A nanobody on the loops of a YjgF-like protein

The patch of target covered here is made of loops, rich in proline and glycine, with one exposed isoleucine and a lysine nearby. It offers few side chains to grip and many bare backbone groups. The target is a YjgF-like protein, and the binder is a nanobody.

Target sequence: MSVASTHPSLSIVSTPNAPGAIGPYSQAIKVGDLLFCSGCLPVDPSTGAIPDDVAAQTKQALKNLRAVVEAGGSELGKVAKTTVFLKNMNDFLTVNKYYEDAFGDHKPARSAVEVARLPKDVLVEIECIASLK
Starting nanobody: EVQLVESGGGLVQAGGSLGLSCSASGLTDKYVVLGWYRQAPGKQREFVARITSDGSTEYADTVKGRFTISRDNAKNTVYLQMNSLKPEDTAVYYCSSDSEFGPIYWGQGTLVTVSS

Structure prediction before any mutation:
């Protein structure tokens, strides 16, 4: 029997400051000059709590995303692409407010989509790709 | 439905050791993270330790080196061995179960009291 390991061209990112990986994925992977981050759910890693409303969920999801990006050796200012998954597109303006607060003057490429359902029935999930340079 | 039952709590002197266990039933997902959180009176619940299905572990800074989490996948049981206990470790300890999709499940808790 062999224990499967990550190919030498990939580096696994892990941090206790964001929700840990539960299934067959990593919080993020480095390859070349890019950092690929899994979608961040609005779970508080220190308490296990999920906030009730979309504003608080967005703040938590962005806090988690920042933690993963920083653990990967990057920063939010180096995020090239985000994908914002929404349970309800009517929440877009609220989500956008806290998104703008997190990225400041930086404007990553972005997709925003409404989805049928998110894990744990959360209202928002955010993933990204960031530069390592 | 996932159900979690903790056991092993009690009164222990500072510097002592105590082992907690948590029996999980109703686990249907291949991937599940089992863990321990604790809540001291008047404080917010805080993470203590977690262990993935493949055995990867993670600990809060406040317990690293003193606590060890382990699991027996055949019995769906997670353990917390607590050594070098301090009065600050006094809390109700909650077992948790976290799957990819569903809600996080919590046990009813077991009280650990560390006297000085």
């Amino acid at each position: 029997m062999s224990v499967a390991s990550t190919h030498p061209s990939l580096s696994i990112v892990s941090t206790p400051n964001a929700p840990g990986a539960i299934g067959p994925y990593s919080q993020a992977i480095k390859v070349g000059d890019l950092l690929f981050c899994s979608g961040c759910l609005p779970v508080d890693p220190s308490t296990g709590a999920i906030p009730d409303d979309v504003a608080a969920q967005t703040k938590q999801a962005l806090k988690n995303l920042r933690a993963v990006v920083e653990a990967g050796g990057s920063e939010l200012g180096k995020v090239a692409k985000t994908t914002v998954f929404l349970k309800n597109m009517n929440d877009f303006l609220t989500v956008n407010k806290y998104y703008e607060d997190a990225f400041g003057d930086h404007k990553p490429a972005r997709s925003a989509v409404e989805v049928a359902r998110l894990p744990k029935d959360v209202l928002v999930e955010i993933e990204c790709i960031a530069s390592l340079k | 439905e996932v159900q979690l039952v903790e056991s092993g709590g009690g009164l222990v002197q500072a510097g002592g050791s105590l082992g907690l266990s948590c029996s999980a039933s109703g686990l249907t997902d291949k991937y599940v993270v089992l863990g321990w959180y604790r809540q001291a009176p008047g404080k917010q619940r805080e993470f203590v330790a977690r262990i993935t299905s493949d055995g990867s572990t993670e600990y809060a800074d406040t317990v690293k080196g003193r606590f060890t989490i382990s699991r027996d996948n055949a019995k769906n049981t997670v353990y917390l061995q607590m050594n070098s206990l301090k009065p600050e470790d006094t809390a109700v300890y909650y077992c948790s179960s976290d799957s990819e999709f569903g809600p996080i499940y919590w046990g009813q808790g077991t009280l650990v009291t560390v006297s000085s």

Both chains are numbered sequentially, so nanobody positions may differ from the usual antibody schemes. Structures and outcomes alike are computed, not measured: each effect is read from how well a prediction model rates the modelled interface.

On the target, the patch comprises Ser14 to Gln27, Pro45 to Gly48, and Pro119 with Lys120. In the starting model, the nanobody's CDR1 and CDR3 meet around target Ile22, CDR2 lies near target Pro16, and framework residues such as Phe47 run along target Ser46 and Thr47. Each mutant carries two or three changes to the baseline, the best design so far. If computed binding goes up, the mutant becomes the new baseline; otherwise its changes are dropped.

1. The first mutant combines Val33→Asp in CDR1 with Asp98→Leu in CDR3. Val33 rests against target Ile22; Asp98 also touches Ile22 and forms a salt bridge with target Lys120. Computed binding goes down sharply, and the baseline stays. The model is too uncertain to read new contacts. A likely reason is mismatched polarity: a charge now faces isoleucine, and lysine loses its opposite charge.

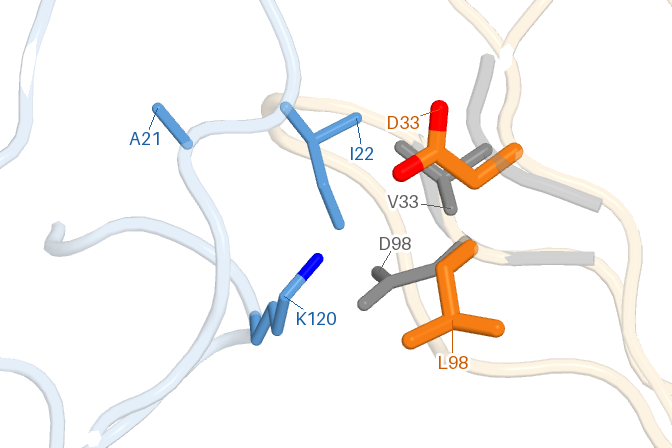
Val33→Asp and Asp98→Leu near target Ala21, Ile22 and Lys120, with the old side chains gray, the new ones orange and the target blue. These views use one predicted model apiece and draw its polar contacts as dashes; the text counts only contacts that most of the models share.

2. Here the changes are Glu58→Gly in CDR2, with Phe101→Trp and Ile104→Leu in CDR3. Glu58 lies against target Pro16, Phe101 pairs backbone to backbone with target Lys120, and Ile104 has only light contact with target Val43, Gly48 and Lys120. The mutant's computed binding goes down by a large margin, so the baseline is kept. No dependable contacts emerge. Glycine has no side chain to cover Pro16, which may be part of the cost.

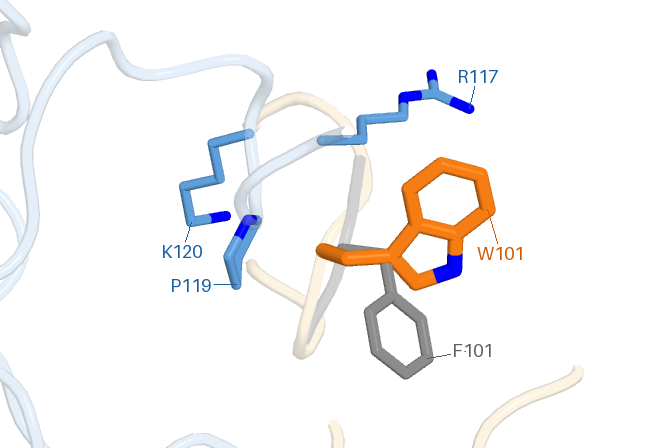
Phe101→Trp near target Arg117, Pro119 and Lys120.

3. Tyr31→Leu in CDR1 is paired with Thr52→Val in CDR2. Tyr31 covers target Gly23 and Pro24, while Thr52 just grazes target Ala21. Down goes computed binding, and by a lot; the baseline is unchanged. Leu31 still covers Gly23 but no longer Pro24, and Val52 has no lasting contact. Leucine lacks the aromatic ring that probably suits proline.

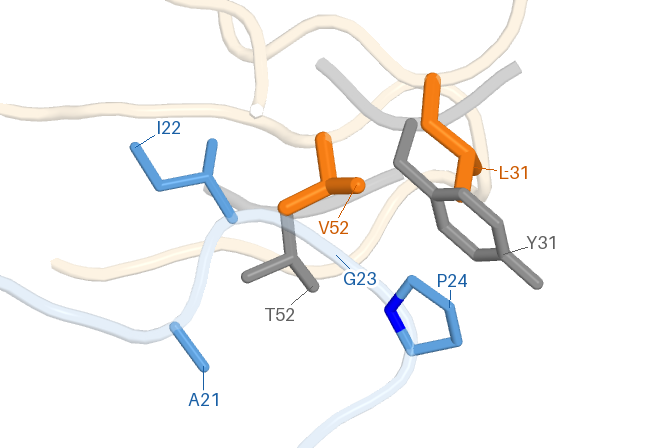
Tyr31→Leu and Thr52→Val near target Ala21, Ile22, Gly23 and Pro24.

4. This mutant has Tyr31→Phe, which removes only a hydroxyl, and Glu100→Leu in CDR3, which swaps a charge for a greasy group. Tyr31 covers target Gly23 and Pro24; Glu100 sits on target Ile22 and Gly23. Computed binding again goes down heavily, leaving the baseline in place. The new contacts cannot be read with confidence. Losing the negative charge at 100 is the larger chemical change and perhaps the costlier one, but the pair is not separated.

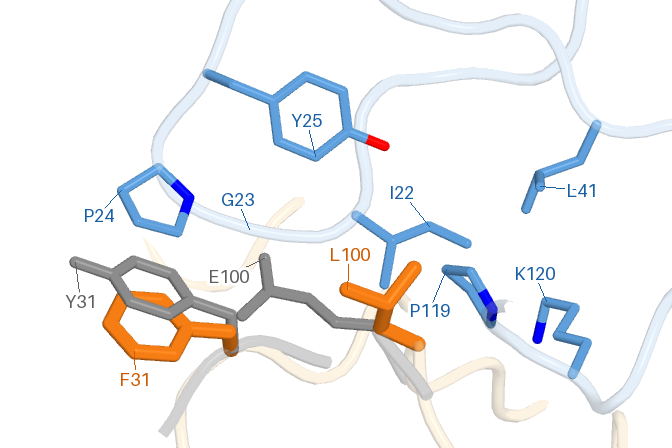
Tyr31→Phe and Glu100→Leu near target residues including Ile22, Gly23, Pro24 and Lys120.

5. Three changes come together: Val33→Ile, Ser99→Thr and Glu100→Ile. Val33 touches target Ile22, the backbone of Ser99 hydrogen-bonds to target Lys120, and Glu100 covers target Ile22 and Gly23. There is a large drop: computed binding goes down, and the baseline holds. Yet Ile33 adds contact with Gly20, Thr99 keeps its bond, and Ile100 trades Gly23 for Pro119. Nanobody Arg50 and Glu58 even gain hydrogen bonds, to the backbone of target Thr15 and Ala18 and to target Ser14, while Gln44 leaves target Thr47. These contacts do not explain the fall.

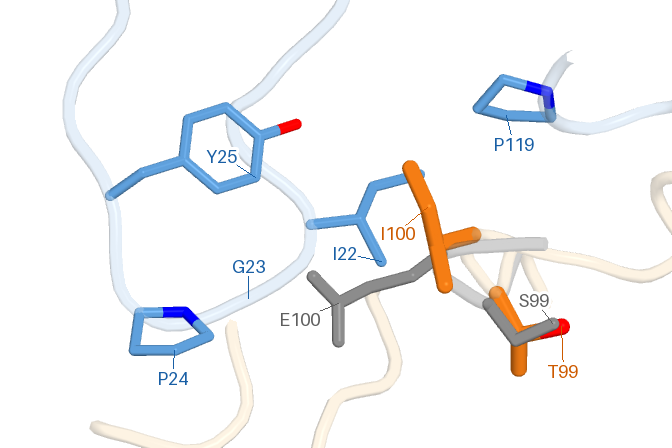
Glu100→Ile and Ser99→Thr near target Ile22, Gly23, Pro24, Tyr25 and Pro119.

6. Both changes are in CDR3: Asp98→Thr and Gly102→Ser. Asp98 touches target Ile22 and holds the salt bridge to target Lys120; the backbone of Gly102 hydrogen-bonds to the same lysine. Computed binding goes far down, and the baseline remains. The modelled interface is too unsure to interpret. Threonine is polar but uncharged, so it cannot replace the salt bridge, a plausible source of loss.

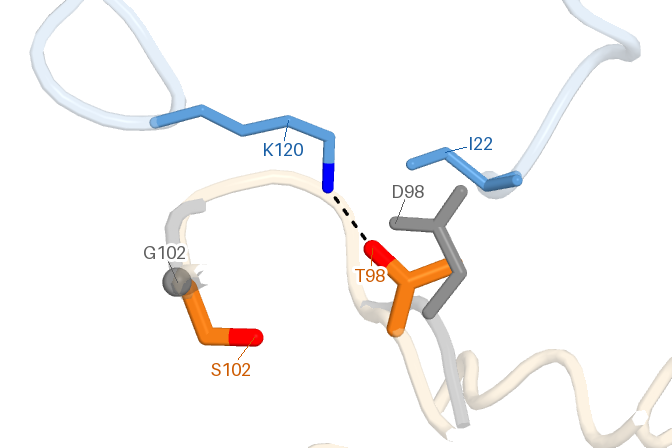
Asp98→Thr and Gly102→Ser near target Ile22 and Lys120.

7. In CDR1, Tyr31→Asp is joined by Val32→Pro. Tyr31 covers target Gly23 and Pro24; its neighbor Val32 makes no lasting contact. The result is a steep fall as computed binding goes down, with no change of baseline. Neither Asp31 nor Pro32 holds on to the target. A short, charged side chain probably cannot replace the broad ring over Gly23 and Pro24.

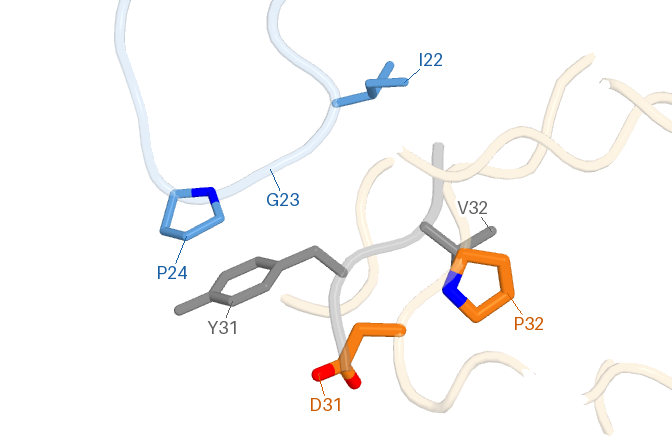
Tyr31→Asp and Val32→Pro near target Ile22, Gly23 and Pro24.

8. Val32→Met accompanies Asp98→Phe. Val32 has no lasting contact, whereas Asp98 touches target Ile22 and bridges to target Lys120. For this mutant too, computed binding goes down greatly; the baseline stands. The pose is not reliable enough to list contacts. Phenylalanine might suit Ile22, but it offers lysine no negative charge, which may matter more.

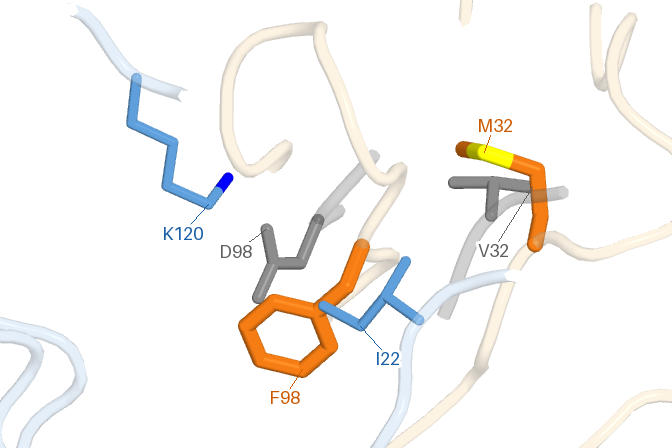
Asp98→Phe and Val32→Met near target Ile22 and Lys120.

9. Val32→Ser is combined with Ser99→Arg. Val32 makes no lasting contact, and Ser99 uses its backbone, not its side chain, to hydrogen-bond with target Lys120. Computed binding goes down, once more by a wide margin, and the baseline is retained. Ser32 grazes Ile22 and Arg99 keeps the backbone bond, so contacts do not account for the loss. One possible cost is a second positive charge close to Lys120.

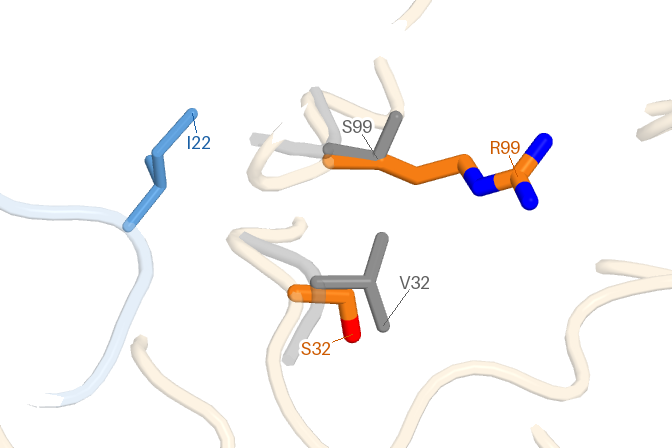
Ser99→Arg and Val32→Ser near target Ile22.

10. Asp98→Glu keeps the negative charge but lengthens the side chain; Ser99→Gln lengthens the next one. Asp98 touches target Ile22 and bridges to target Lys120, to which the backbone of Ser99 also bonds. Even so, computed binding goes down by a large amount, and the baseline survives. No firm contacts can be read. Extra length may fit poorly here, though which change costs more is unknown.

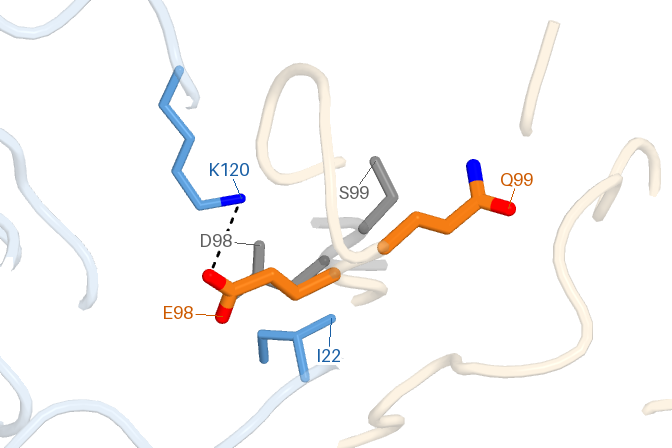
Asp98→Glu and Ser99→Gln near target Ile22 and Lys120.

11. Thr52→Val returns, now with Asp98→Pro. Thr52 grazes target Ala21; Asp98 supplies the contact with target Ile22 and the salt bridge to target Lys120. Computed binding goes down severely, and the baseline does not move. The model gives no trustworthy contacts. Proline carries no charge to pair with lysine, a likely part of the problem.

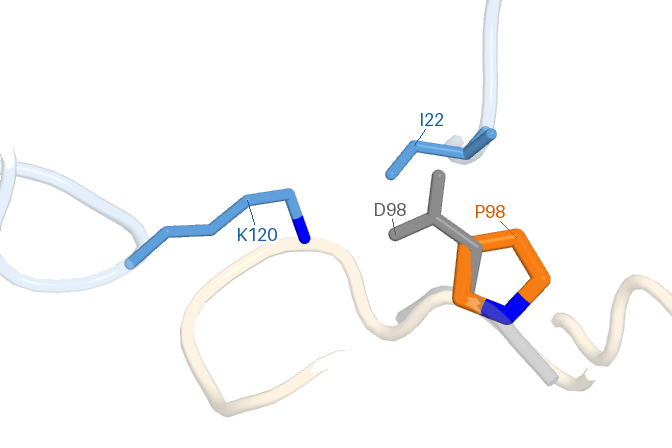
Asp98→Pro near target Ile22 and Lys120.

12. This mutant joins Thr52→Ser and Glu58→Asn in CDR2 to Phe101→Leu in CDR3. Thr52 grazes target Ala21, Glu58 lies on target Pro16, and Phe101 pairs through its backbone with target Lys120. Computed binding goes up, and all three changes enter the baseline. Ser52 still grazes Ala21. Asn58 stays on Pro16 and adds a hydrogen bond to Ser14; Leu101 keeps its backbone pairing and now covers Pro119. Nanobody Arg50 also gains bonds to the backbone of target Thr15 and Ala18. Leucine's compact, greasy side chain probably suits Pro119, but credit cannot be divided among the three.

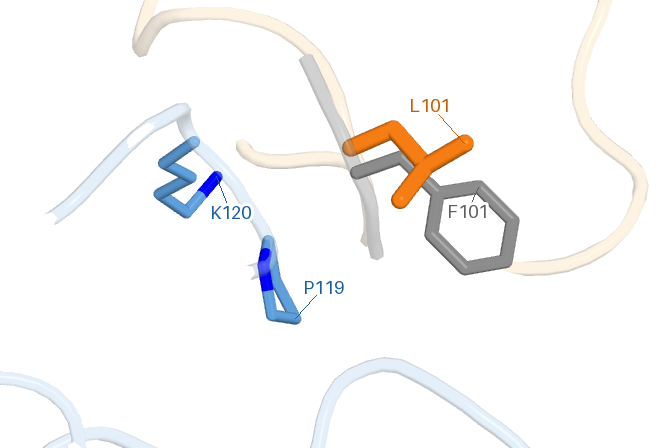
Phe101→Leu near target Pro119 and Lys120.

13. On the new baseline, Gly102→Ser reappears, this time with Ile104→Met. The backbone of Gly102 bonds to target Lys120, and Ile104 rests on target Gly48. Computed binding goes up, so both changes are carried forward. Ser102 keeps the backbone bond and Met104 stays on Gly48, so the contacts do not explain the gain. Serine at 102 is evidently tolerated in this setting, which makes Asp98→Thr the stronger suspect in mutant 6.

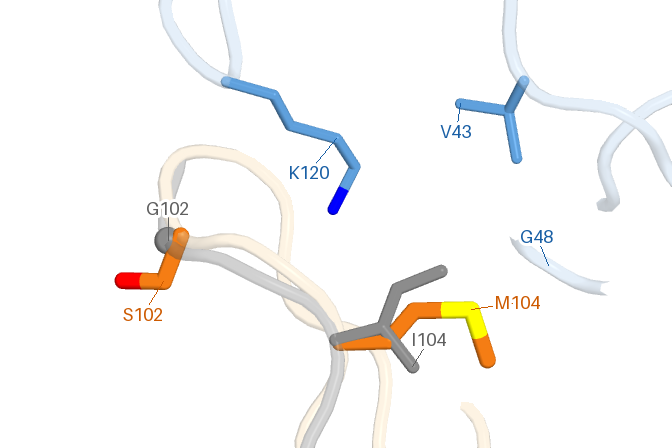
Ile104→Met and Gly102→Ser near target Val43, Gly48 and Lys120.

14. Two CDR2 changes follow: Asp54→Ser and Tyr59→Phe. Asp54 has no lasting contact with the target, and Tyr59 only skims target Pro16. Computed binding goes up, and the baseline takes in both. Ser54 remains clear of the target and Phe59 still skims Pro16. The hydrogen bond between nanobody Asn58 and target Ser14 shows up again in this model, which may help, but the direct contacts of the changed residues give no reason.

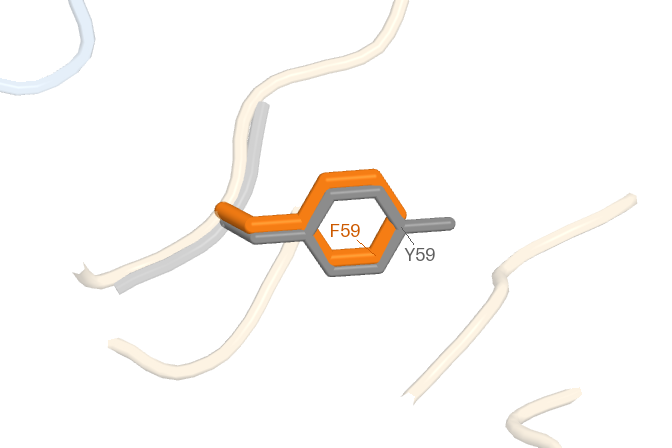
Tyr59→Phe, with no target residue close enough to be drawn.

15. The changes are Tyr31→Arg, Ser99→Gln and Leu101→Glu. Tyr31 covers target Gly23 and Pro24, the backbone of Ser99 bonds to target Lys120, and Leu101 covers target Pro119 while pairing with Lys120 through its backbone. Computed binding goes down drastically; the baseline is as before. Arg31 keeps only Pro24, and Gln99 keeps its bond. Glu101 loses Pro119, though its backbone bonds to Arg117 as well as Lys120. Nanobody Arg50 loses Ala18 and Asn58 loses Pro16. Charged side chains are probably poor substitutes for a ring and a greasy group here.

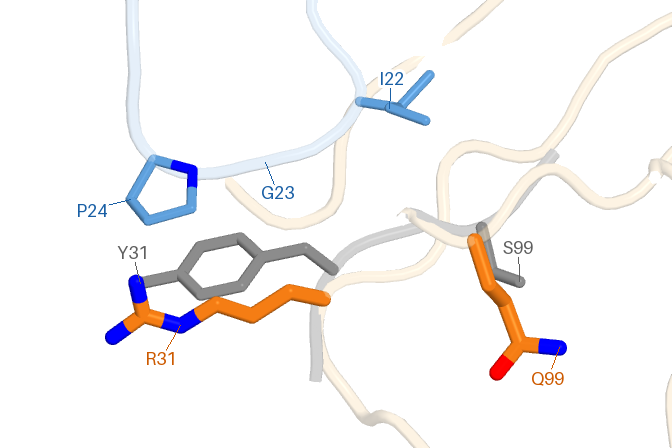
Tyr31→Arg and Ser99→Gln near target Ile22, Gly23 and Pro24.

16. In CDR2, Arg50→His is set beside Asn58→Ser. Arg50 hydrogen-bonds to the backbone of target Thr15 and Ala18 and lies on Gly20; Asn58 bonds to target Ser14 and covers Pro16. Computed binding goes down clearly, if less steeply than in mutant 15, and the baseline persists. His50 finds no lasting contact, and Ser58 only skims Pro16. Nanobody Tyr37 gains Gly48, but Leu101 loses Pro119. Both new side chains are shorter, and probably reach too little of the target.

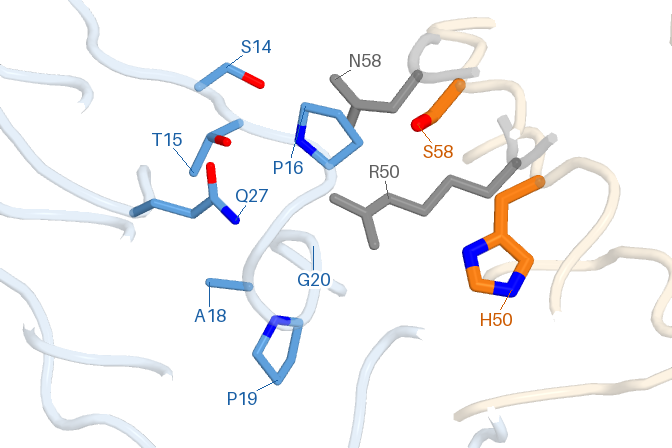
Arg50→His and Asn58→Ser near target residues including Ser14, Thr15, Pro16, Ala18 and Gly20.

17. Tyr31→Ser is tried with Ser99→Arg. Tyr31 covers target Gly23 and Pro24, and the backbone of Ser99 bonds to target Lys120. Computed binding goes down very far, and the baseline is untouched. The predicted pose is too doubtful for contacts to be assigned. Serine is small and has no ring, so Gly23 and Pro24 are probably left uncovered.

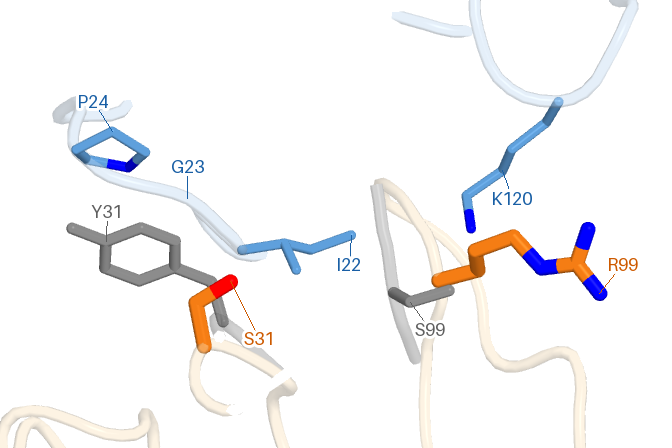
Tyr31→Ser and Ser99→Arg, laid onto the earlier design's pose, near target Ile22, Gly23, Pro24 and Lys120.

18. Asn58→Glu restores the starting residue, alongside Glu100→Arg. Asn58 bonds to target Ser14 and covers Pro16; Glu100 covers target Ile22 and Gly23. Computed binding goes down, plainly but not drastically, and the baseline stays put. Glu58 keeps both contacts and adds Thr15. Arg100 bonds to Tyr25, pairs through its backbone with Lys120, touches Pro119 and forms a salt bridge with Glu125. Nanobody Tyr37 gains Gly48, but Leu101 loses Pro119. The large arginine may displace better-suited contacts, so a longer contact list is no guarantee.

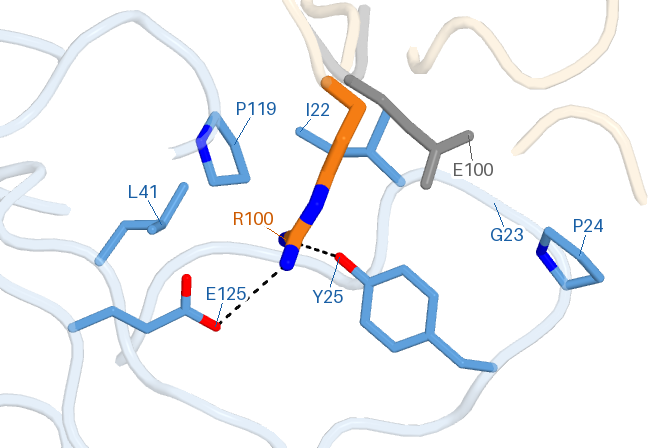
Glu100→Arg near target residues including Ile22, Gly23, Tyr25, Pro119 and Glu125.

The best design overall is therefore mutant 14, which carries seven changes: Thr52→Ser, Asp54→Ser, Glu58→Asn, Tyr59→Phe, Phe101→Leu, Gly102→Ser and Ile104→Met. Its computed binding is far above that of the start.

Final nanobody: EVQLVESGGGLVQAGGSLGLSCSASGLTDKYVVLGWYRQAPGKQREFVARISSSGSTNFADTVKGRFTISRDNAKNTVYLQMNSLKPEDTAVYYCSSDSELSPMYWGQGTLVTVSS

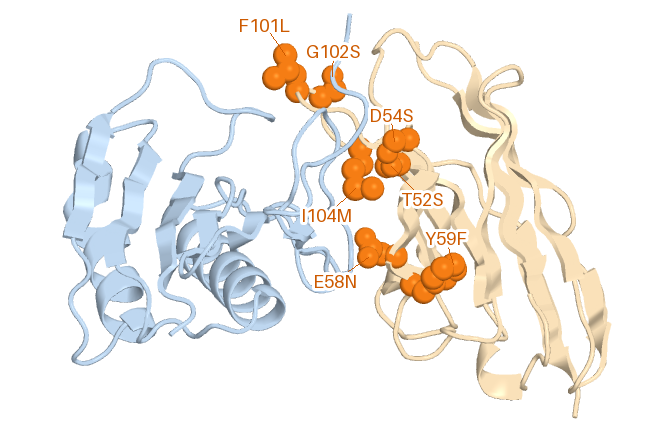
The whole final complex, with the target pale blue, the binder pale orange and the side chains that differ from the start as orange spheres.

What this target wants from a binder

Because every mutant combines changes, these lessons are what the predictions favor, not proof for single residues.

Near target Lys120, they favor a short, negatively charged side chain: keep Asp98. Every replacement, even glutamate, comes with a large drop. Ser99 is also best kept; its bond comes from the backbone, yet threonine, glutamine and arginine all appear only in losing mutants.

Over target Gly23 and Pro24, they favor the aromatic ring of Tyr31. Leucine, phenylalanine, aspartate, arginine and serine all accompany large losses, though phenylalanine came with a change at Glu100. Keep Glu100 too, since leucine, isoleucine and arginine there all coincide with losses. Against target Ile22, Val33 is the safe choice; aspartate and isoleucine were tried only in losing company.

Along target Ser14 to Gly20, they favor a long side chain at 50 that can reach backbone groups, as Arg50 does, and a polar one at 58 that meets Ser14 and Pro16, as Asn58 does. Avoid glycine or serine at 58.

By target Pro119, a compact greasy residue such as Leu101 looks best, while tryptophan and glutamate fare badly in combination. Serine at 102 and methionine at 104 are accepted together, as are serine at 54 and phenylalanine at 59, though their contacts do not show why.

Above all, avoid trading a well-matched contact for a larger or differently charged side chain merely because it can touch more of the target.